A minibinder against a Bacillota HPt domain

The binder covers a mostly helical surface of a histidine-containing phosphotransfer (HPt) domain protein from Bacillota. One side of this surface has hydrophobic side chains bordered by acidic ones, and the other is more polar. The 70-residue binder meets it with two helices and nearby loops. All structures and outcomes here are computed predictions, and none has been measured.

Target sequence: MGLIENVFFLDTEAGLAYCGDDEELYGEILEEYVEANHLEKLEKLFVEKNWPDYQINIHAVKSSSKTIGAFELYEHAMALERACKDSDTEYILLNHADVMEEYRHMVSNIKEALSED

Starting binder sequence: RRRRRRFGINRRYLTADTRRLLRRYILRFRRRRGGLEILLRAIAVLVSPYNDDDDADEDDYEELFEYILQ

The first design changes binder Thr15 to Lys and Tyr25 to Ala. Thr15, in a loop, only grazes target Ile56, while Tyr25, in the first helix, rests on target Cys19, Leu25 and Ile29. The design scores far below the start. It cannot be placed on the target with confidence. Losing the ring over a hydrophobic patch is a likely cause, though the loop change may contribute.

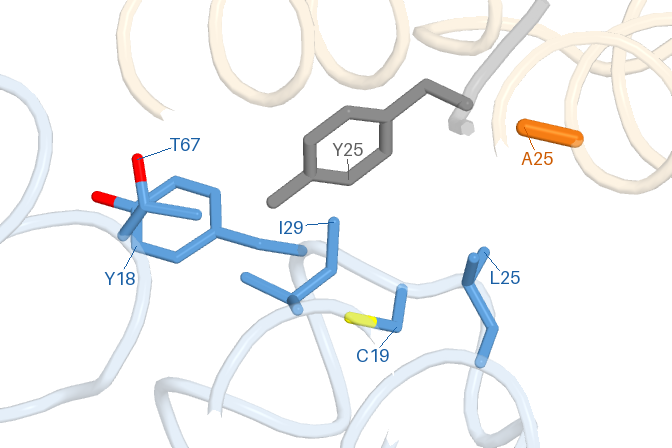
Tyr25 to Ala, with the old side chain gray, the new one orange, and target Tyr18, Cys19, Leu25 and Ile29 blue. Dashes in these pictures mark polar contacts in a single prediction; some don't hold up in repeat predictions, and the text doesn't count them.

Binder Leu21, in the first helix, lies against target Ile29 and Glu32. With Leu21 to Lys alone, predicted affinity falls far below that of the start. No reliable complex emerges. Although lysine might pair with the glutamate, placing a charge against the isoleucine probably costs more than that would return.

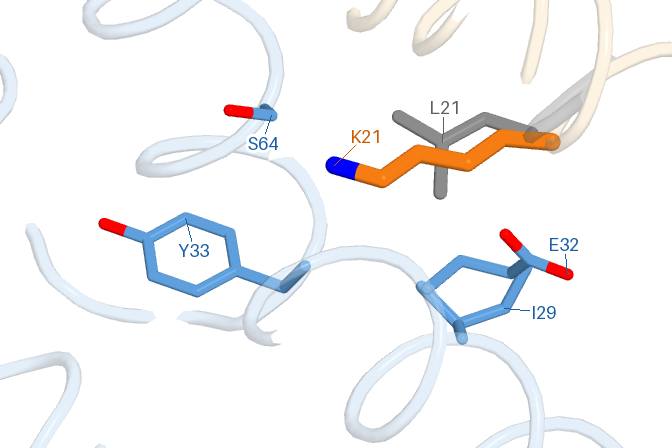
Leu21 to Lys, laid onto the earlier pose, near target Ile29, Glu32, Tyr33 and Ser64.

Another design combines binder Phe29 to Trp with Leu46 to Lys. Phe29, in the first helix, touches target Cys19 and Leu25, and Leu46, in the second, touches target Ser63 and Thr67. The design is predicted to bind far worse than the start. The tryptophan leaves target Leu25 for Gly20 and hydrogen-bonds to the Cys19 backbone. The lysine trades target Thr67 for Ser64 and gains a backbone hydrogen bond with His59. The new bonds may not repay the lost packing, but neither change can be singled out.

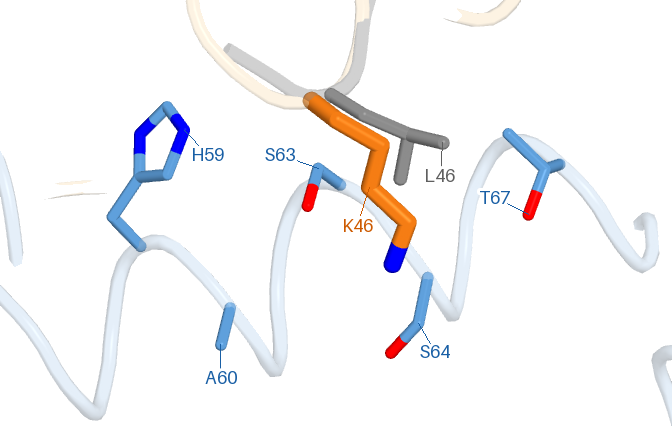
Leu46 to Lys beside target His59, Ser63, Ser64 and Thr67.

Binder Arg24, in the first helix, lies along target Ile29 and forms salt bridges with Glu28 and Glu32. Arg24 to Lys is paired with Leu46 to Glu, at the position over target Ser63 and Thr67. Predicted affinity is lower than at the start. Of the two salt bridges, the lysine keeps only the one to Glu28. The glutamate hydrogen-bonds to Ser63 and Thr67, but neighboring binder Val45 loses much of its packing. Either loss could explain the result.

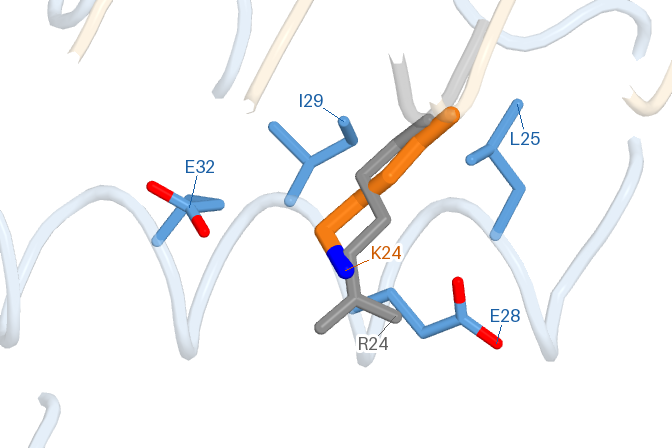
Arg24 to Lys with target Leu25, Glu28, Ile29 and Glu32.

Binder Tyr25 to Leu replaces the ring over target Cys19, Leu25 and Ile29, and comes with Ser48 to Ala, in a loop that brushes target His59. The design scores below the start. The leucine does not reach target Cys19, and packing loosens elsewhere on both helices, perhaps because the smaller side chain lets the binder shift. The alanine still only brushes His59, but a contribution from it cannot be excluded.

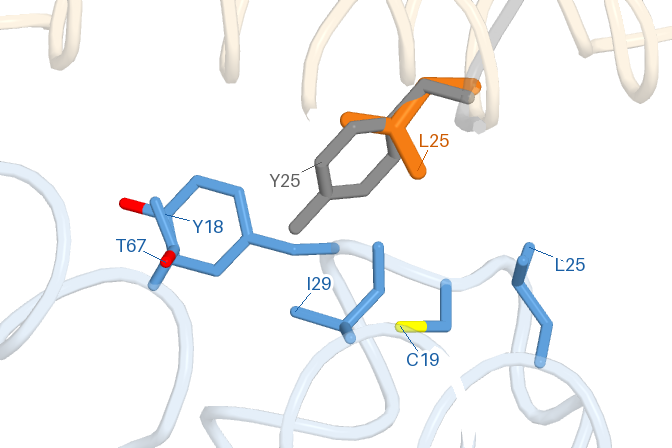
Tyr25 to Leu over target Tyr18, Cys19, Leu25 and Ile29.

Binder Arg24 to Gln and Leu46 to Lys revisit the positions facing the target's glutamates and its Ser63 and Thr67. Predicted affinity falls steeply from the start, and the binder's placement becomes uncertain. Glutamine cannot form salt bridges, which may matter, but the lysine is also suspect, since the earlier design containing it fares badly too.

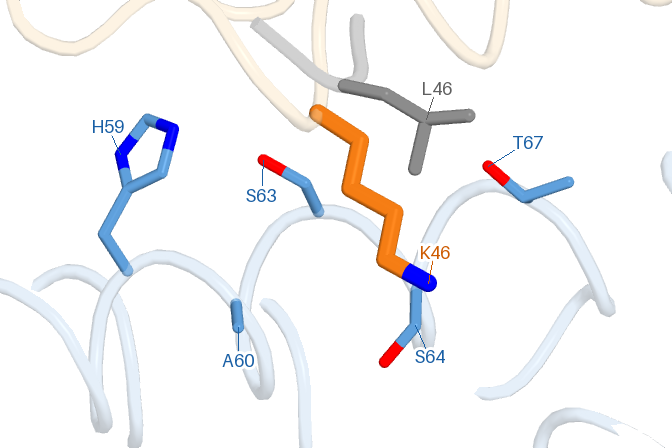
Leu46 to Lys among target His59, Ala60, Ser63 and Thr67.

Binder Tyr25 to Val alters only the residue covering target Cys19, Leu25 and Ile29. It is predicted to be very harmful to the starting design and leaves no dependable model of the complex. Valine is shorter than leucine and less suited to a helix, so it probably covers the patch poorly.

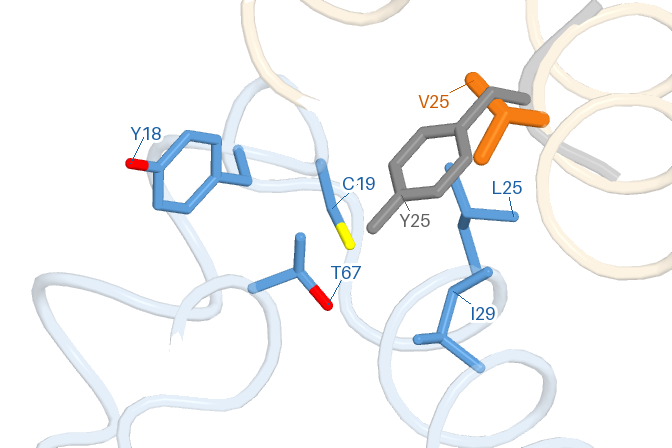
Tyr25 to Val, laid onto the earlier pose, near target Cys19, Leu25 and Ile29.

In the binder's first helix, Asp17 touches target Ala36 and His38, and Arg28 forms salt bridges with target Asp22 and Glu28. With Asp17 to Asn and Arg28 to Glu, predicted affinity is far lower than at the start. The binder finds no clear position. Repulsion between the new glutamate and the target's acids is plausible, though the asparagine is not tested separately.

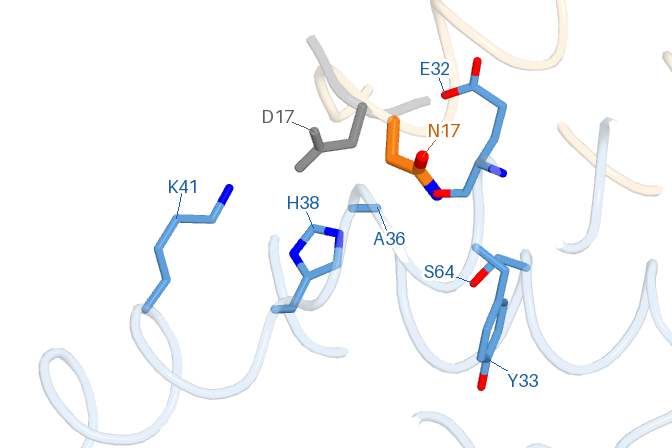
Asp17 to Asn, laid onto the earlier pose, near target Ala36, His38 and Lys41.

Binder Leu46 to His changes the residue over target Ser63 and Thr67. The design scores above the start and becomes the best design so far. Histidine keeps both contacts, adds target Ser64 and makes a backbone hydrogen bond with His59. Lysine and glutamate here make that bond too, so the gain more likely comes from fitting a polar, largely uncharged ring against hydroxyl-bearing side chains.

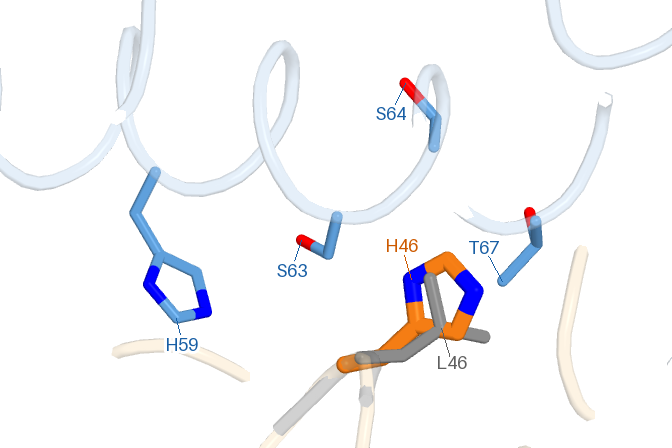
Leu46 to His against target His59, Ser63, Ser64 and Thr67.

With His46 carried forward, binder Val45 to Glu replaces a second-helix residue touching target Tyr18, Ser63 and Thr67. Predicted affinity is about unchanged, and valine stays. The glutamate forms a salt bridge with target Lys66 but gives up Tyr18 and Thr67, and these effects may cancel.

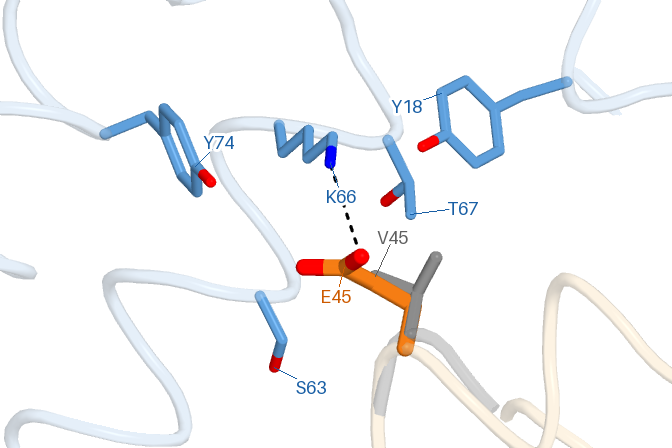
Val45 to Glu near target Tyr18, Ser63, Lys66 and Thr67.

Binder Tyr13 hydrogen-bonds to target Gln55 and leans on Ile56 and His59, whereas binder Asp52 has no lasting partner. The loop changes Tyr13 to Thr and Asp52 to Gln together score far below the best design so far. Threonine only skims Ile56 and His59, and the glutamine makes no steady contact, so the missing ring and its hydrogen bond are the likelier cause.

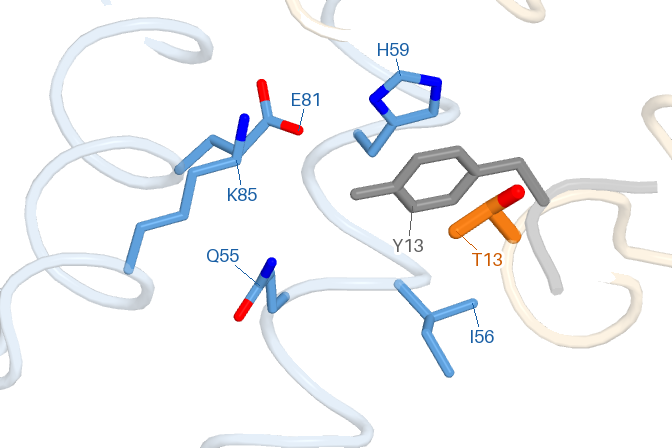
Tyr13 to Thr beside target Gln55, Ile56 and His59.

Binder Tyr13 to Glu replaces the same ring, together with Arg41 to Ser at a second-helix position resting on target Tyr18. The design is predicted to bind far worse than the best design so far, and its pose is unreliable. Lost aromatic packing may again be responsible, although the serine could share the blame.

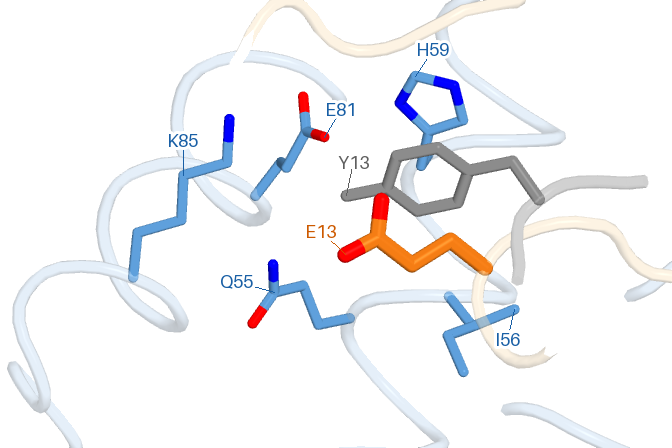
Tyr13 to Glu with target Gln55, Ile56, His59 and Glu81.

Binder Arg41 to Leu changes only that contact with target Tyr18. It is predicted to be harmless but brings no gain, so arginine stays. Leucine also lies against Tyr18, suggesting that the hydrocarbon part of the side chain matters more here than its charge.

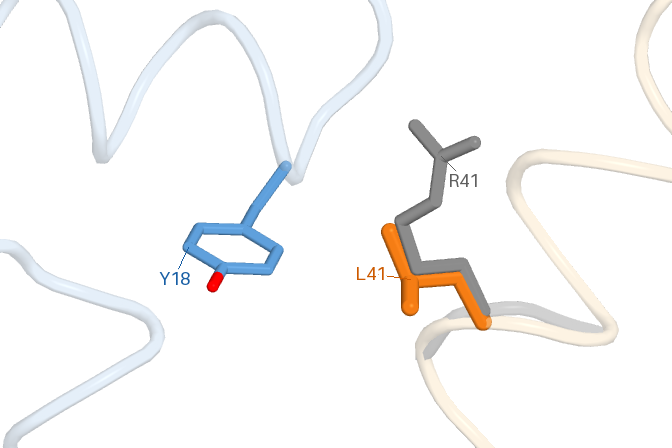
Arg41 to Leu next to target Tyr18.

Binder Leu21 to Asp and Arg24 to Lys alter two residues over target Ile29 and Glu32, the arginine also pairing with Glu28. Predicted affinity falls sharply, with no trustworthy pose. Aspartate would put negative charge beside both a hydrophobic residue and an acid, which probably adds to any cost of the lysine.

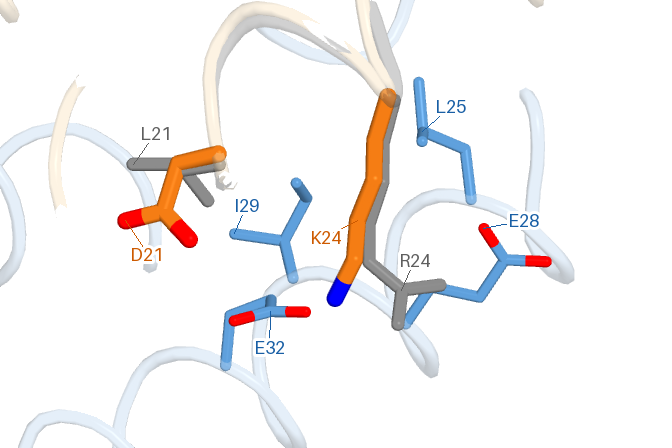
Arg24 to Lys and Leu21 to Asp, laid onto the earlier pose, near target Glu28, Ile29 and Glu32.

Binder Arg41 to Lys and His46 to Gly replace the residues on target Tyr18 and on Ser63, Ser64 and Thr67. The design scores far below the best design so far. Its placement is unresolved. Glycine has no side chain to pack and tends to weaken helices, making it the likelier cause, especially as position 41 tolerates leucine.

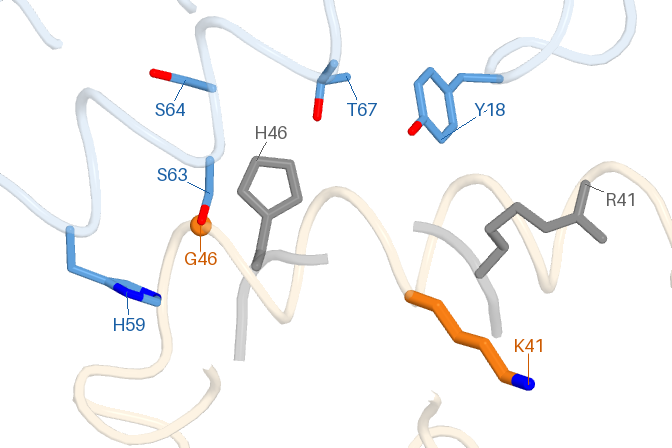
His46 to Gly and Arg41 to Lys with target Tyr18, His59, Ser63 and Thr67.

Binder Leu21 to Met, over target Ile29 and Glu32, comes with Val47 to Leu, at a second-helix position without steady target contact. Predicted affinity rises, and both changes join His46 in the best design so far. Methionine keeps the old contacts and reaches target Tyr33 and Ser64, while binder Leu47 still has no partner. A longer, flexible, uncharged side chain may fill this space better, though an indirect effect of Leu47 is possible.

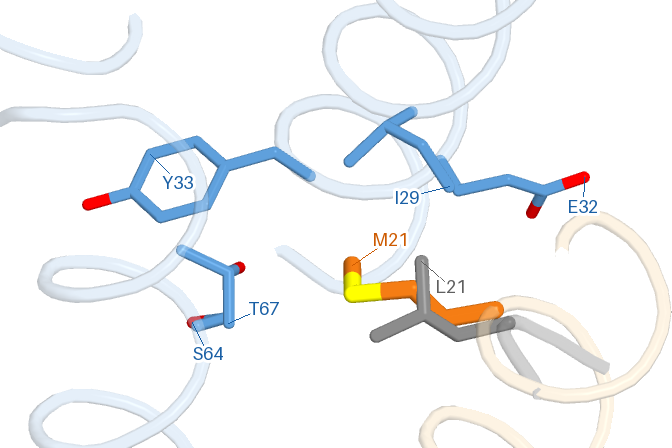
Leu21 to Met among target Ile29, Glu32, Tyr33 and Ser64.

Binder Phe29 touches target Cys19 and Leu25, while binder Ala42, in the second helix, makes no lasting contact. Phe29 to Leu with Ala42 to Leu is predicted to be helpful, and both are kept. Leu29 holds only target Leu25, but Leu42 reaches target Tyr18 and Thr67, and binder Tyr25 and Ile38 also settle on Tyr18. Closer packing around that ring may explain the pair's gain.

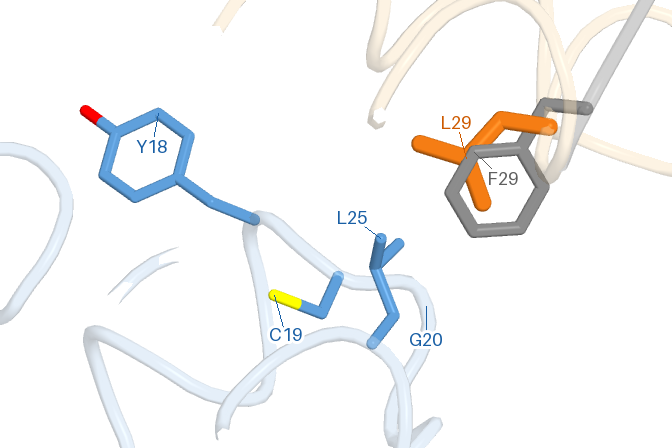
Phe29 to Leu near target Tyr18, Cys19, Gly20 and Leu25.

Binder Tyr25 now rests on target Tyr18 and Ile29, and binder Val45 on target Ser63, Lys66 and Thr67. Tyr25 to Leu with Val45 to Leu scores about level with the best design so far, and neither is kept. The binder's new Leu25 touches target Leu25 and Ile29, and its Leu45 loses target Thr67. Gains elsewhere, including a hydrogen bond from binder Tyr13 to target Glu81, may offset the losses.

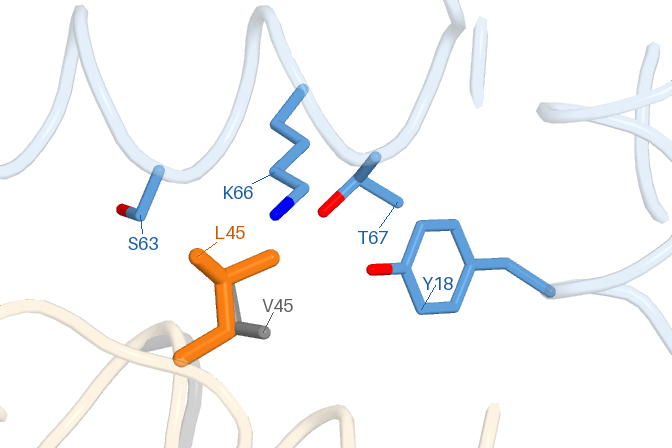
Val45 to Leu beside target Tyr18, Ser63, Lys66 and Thr67.

The best design overall carries Leu21 to Met, Phe29 to Leu, Ala42 to Leu, Leu46 to His and Val47 to Leu. It is predicted to bind far better than the start, with a confidently modelled interface.

Final binder sequence: RRRRRRFGINRRYLTADTRRMLRRYILRLRRRRGGLEILLRLIAVHLSPYNDDDDADEDDYEELFEYILQ

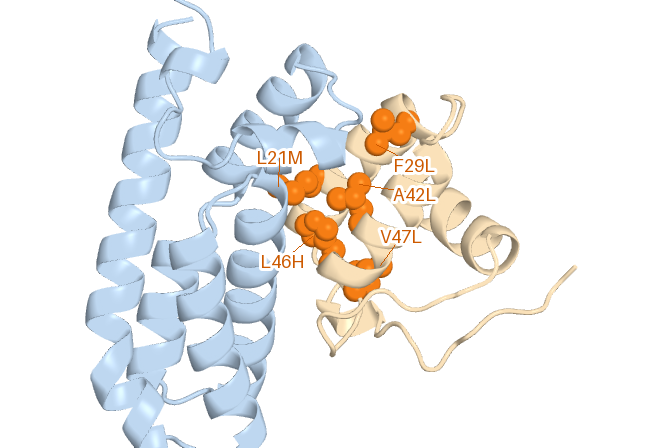
The final complex, with the target pale blue, the binder pale orange and the changed side chains as orange spheres.

The predictions favor a binder that covers target Tyr18, Leu25 and Ile29 with sizeable hydrophobic side chains, here Met21, Tyr25, Leu29 and Leu42. Beside these, they favor arginines at binder positions 24 and 28 to pair with target Asp22, Glu28 and Glu32. On the polar side, they favor binder His46 against target Ser63, Ser64 and Thr67, and binder Tyr13 against target Gln55, Ile56 and His59. Binder positions 41 and 45 allow some variety. The clearest things to avoid are lysine at 21 and valine at 25. Paired changes also argue against an acid at 21 or 28, alanine at 25, loss of Tyr13 or Arg24, and glycine, lysine or glutamate at 46.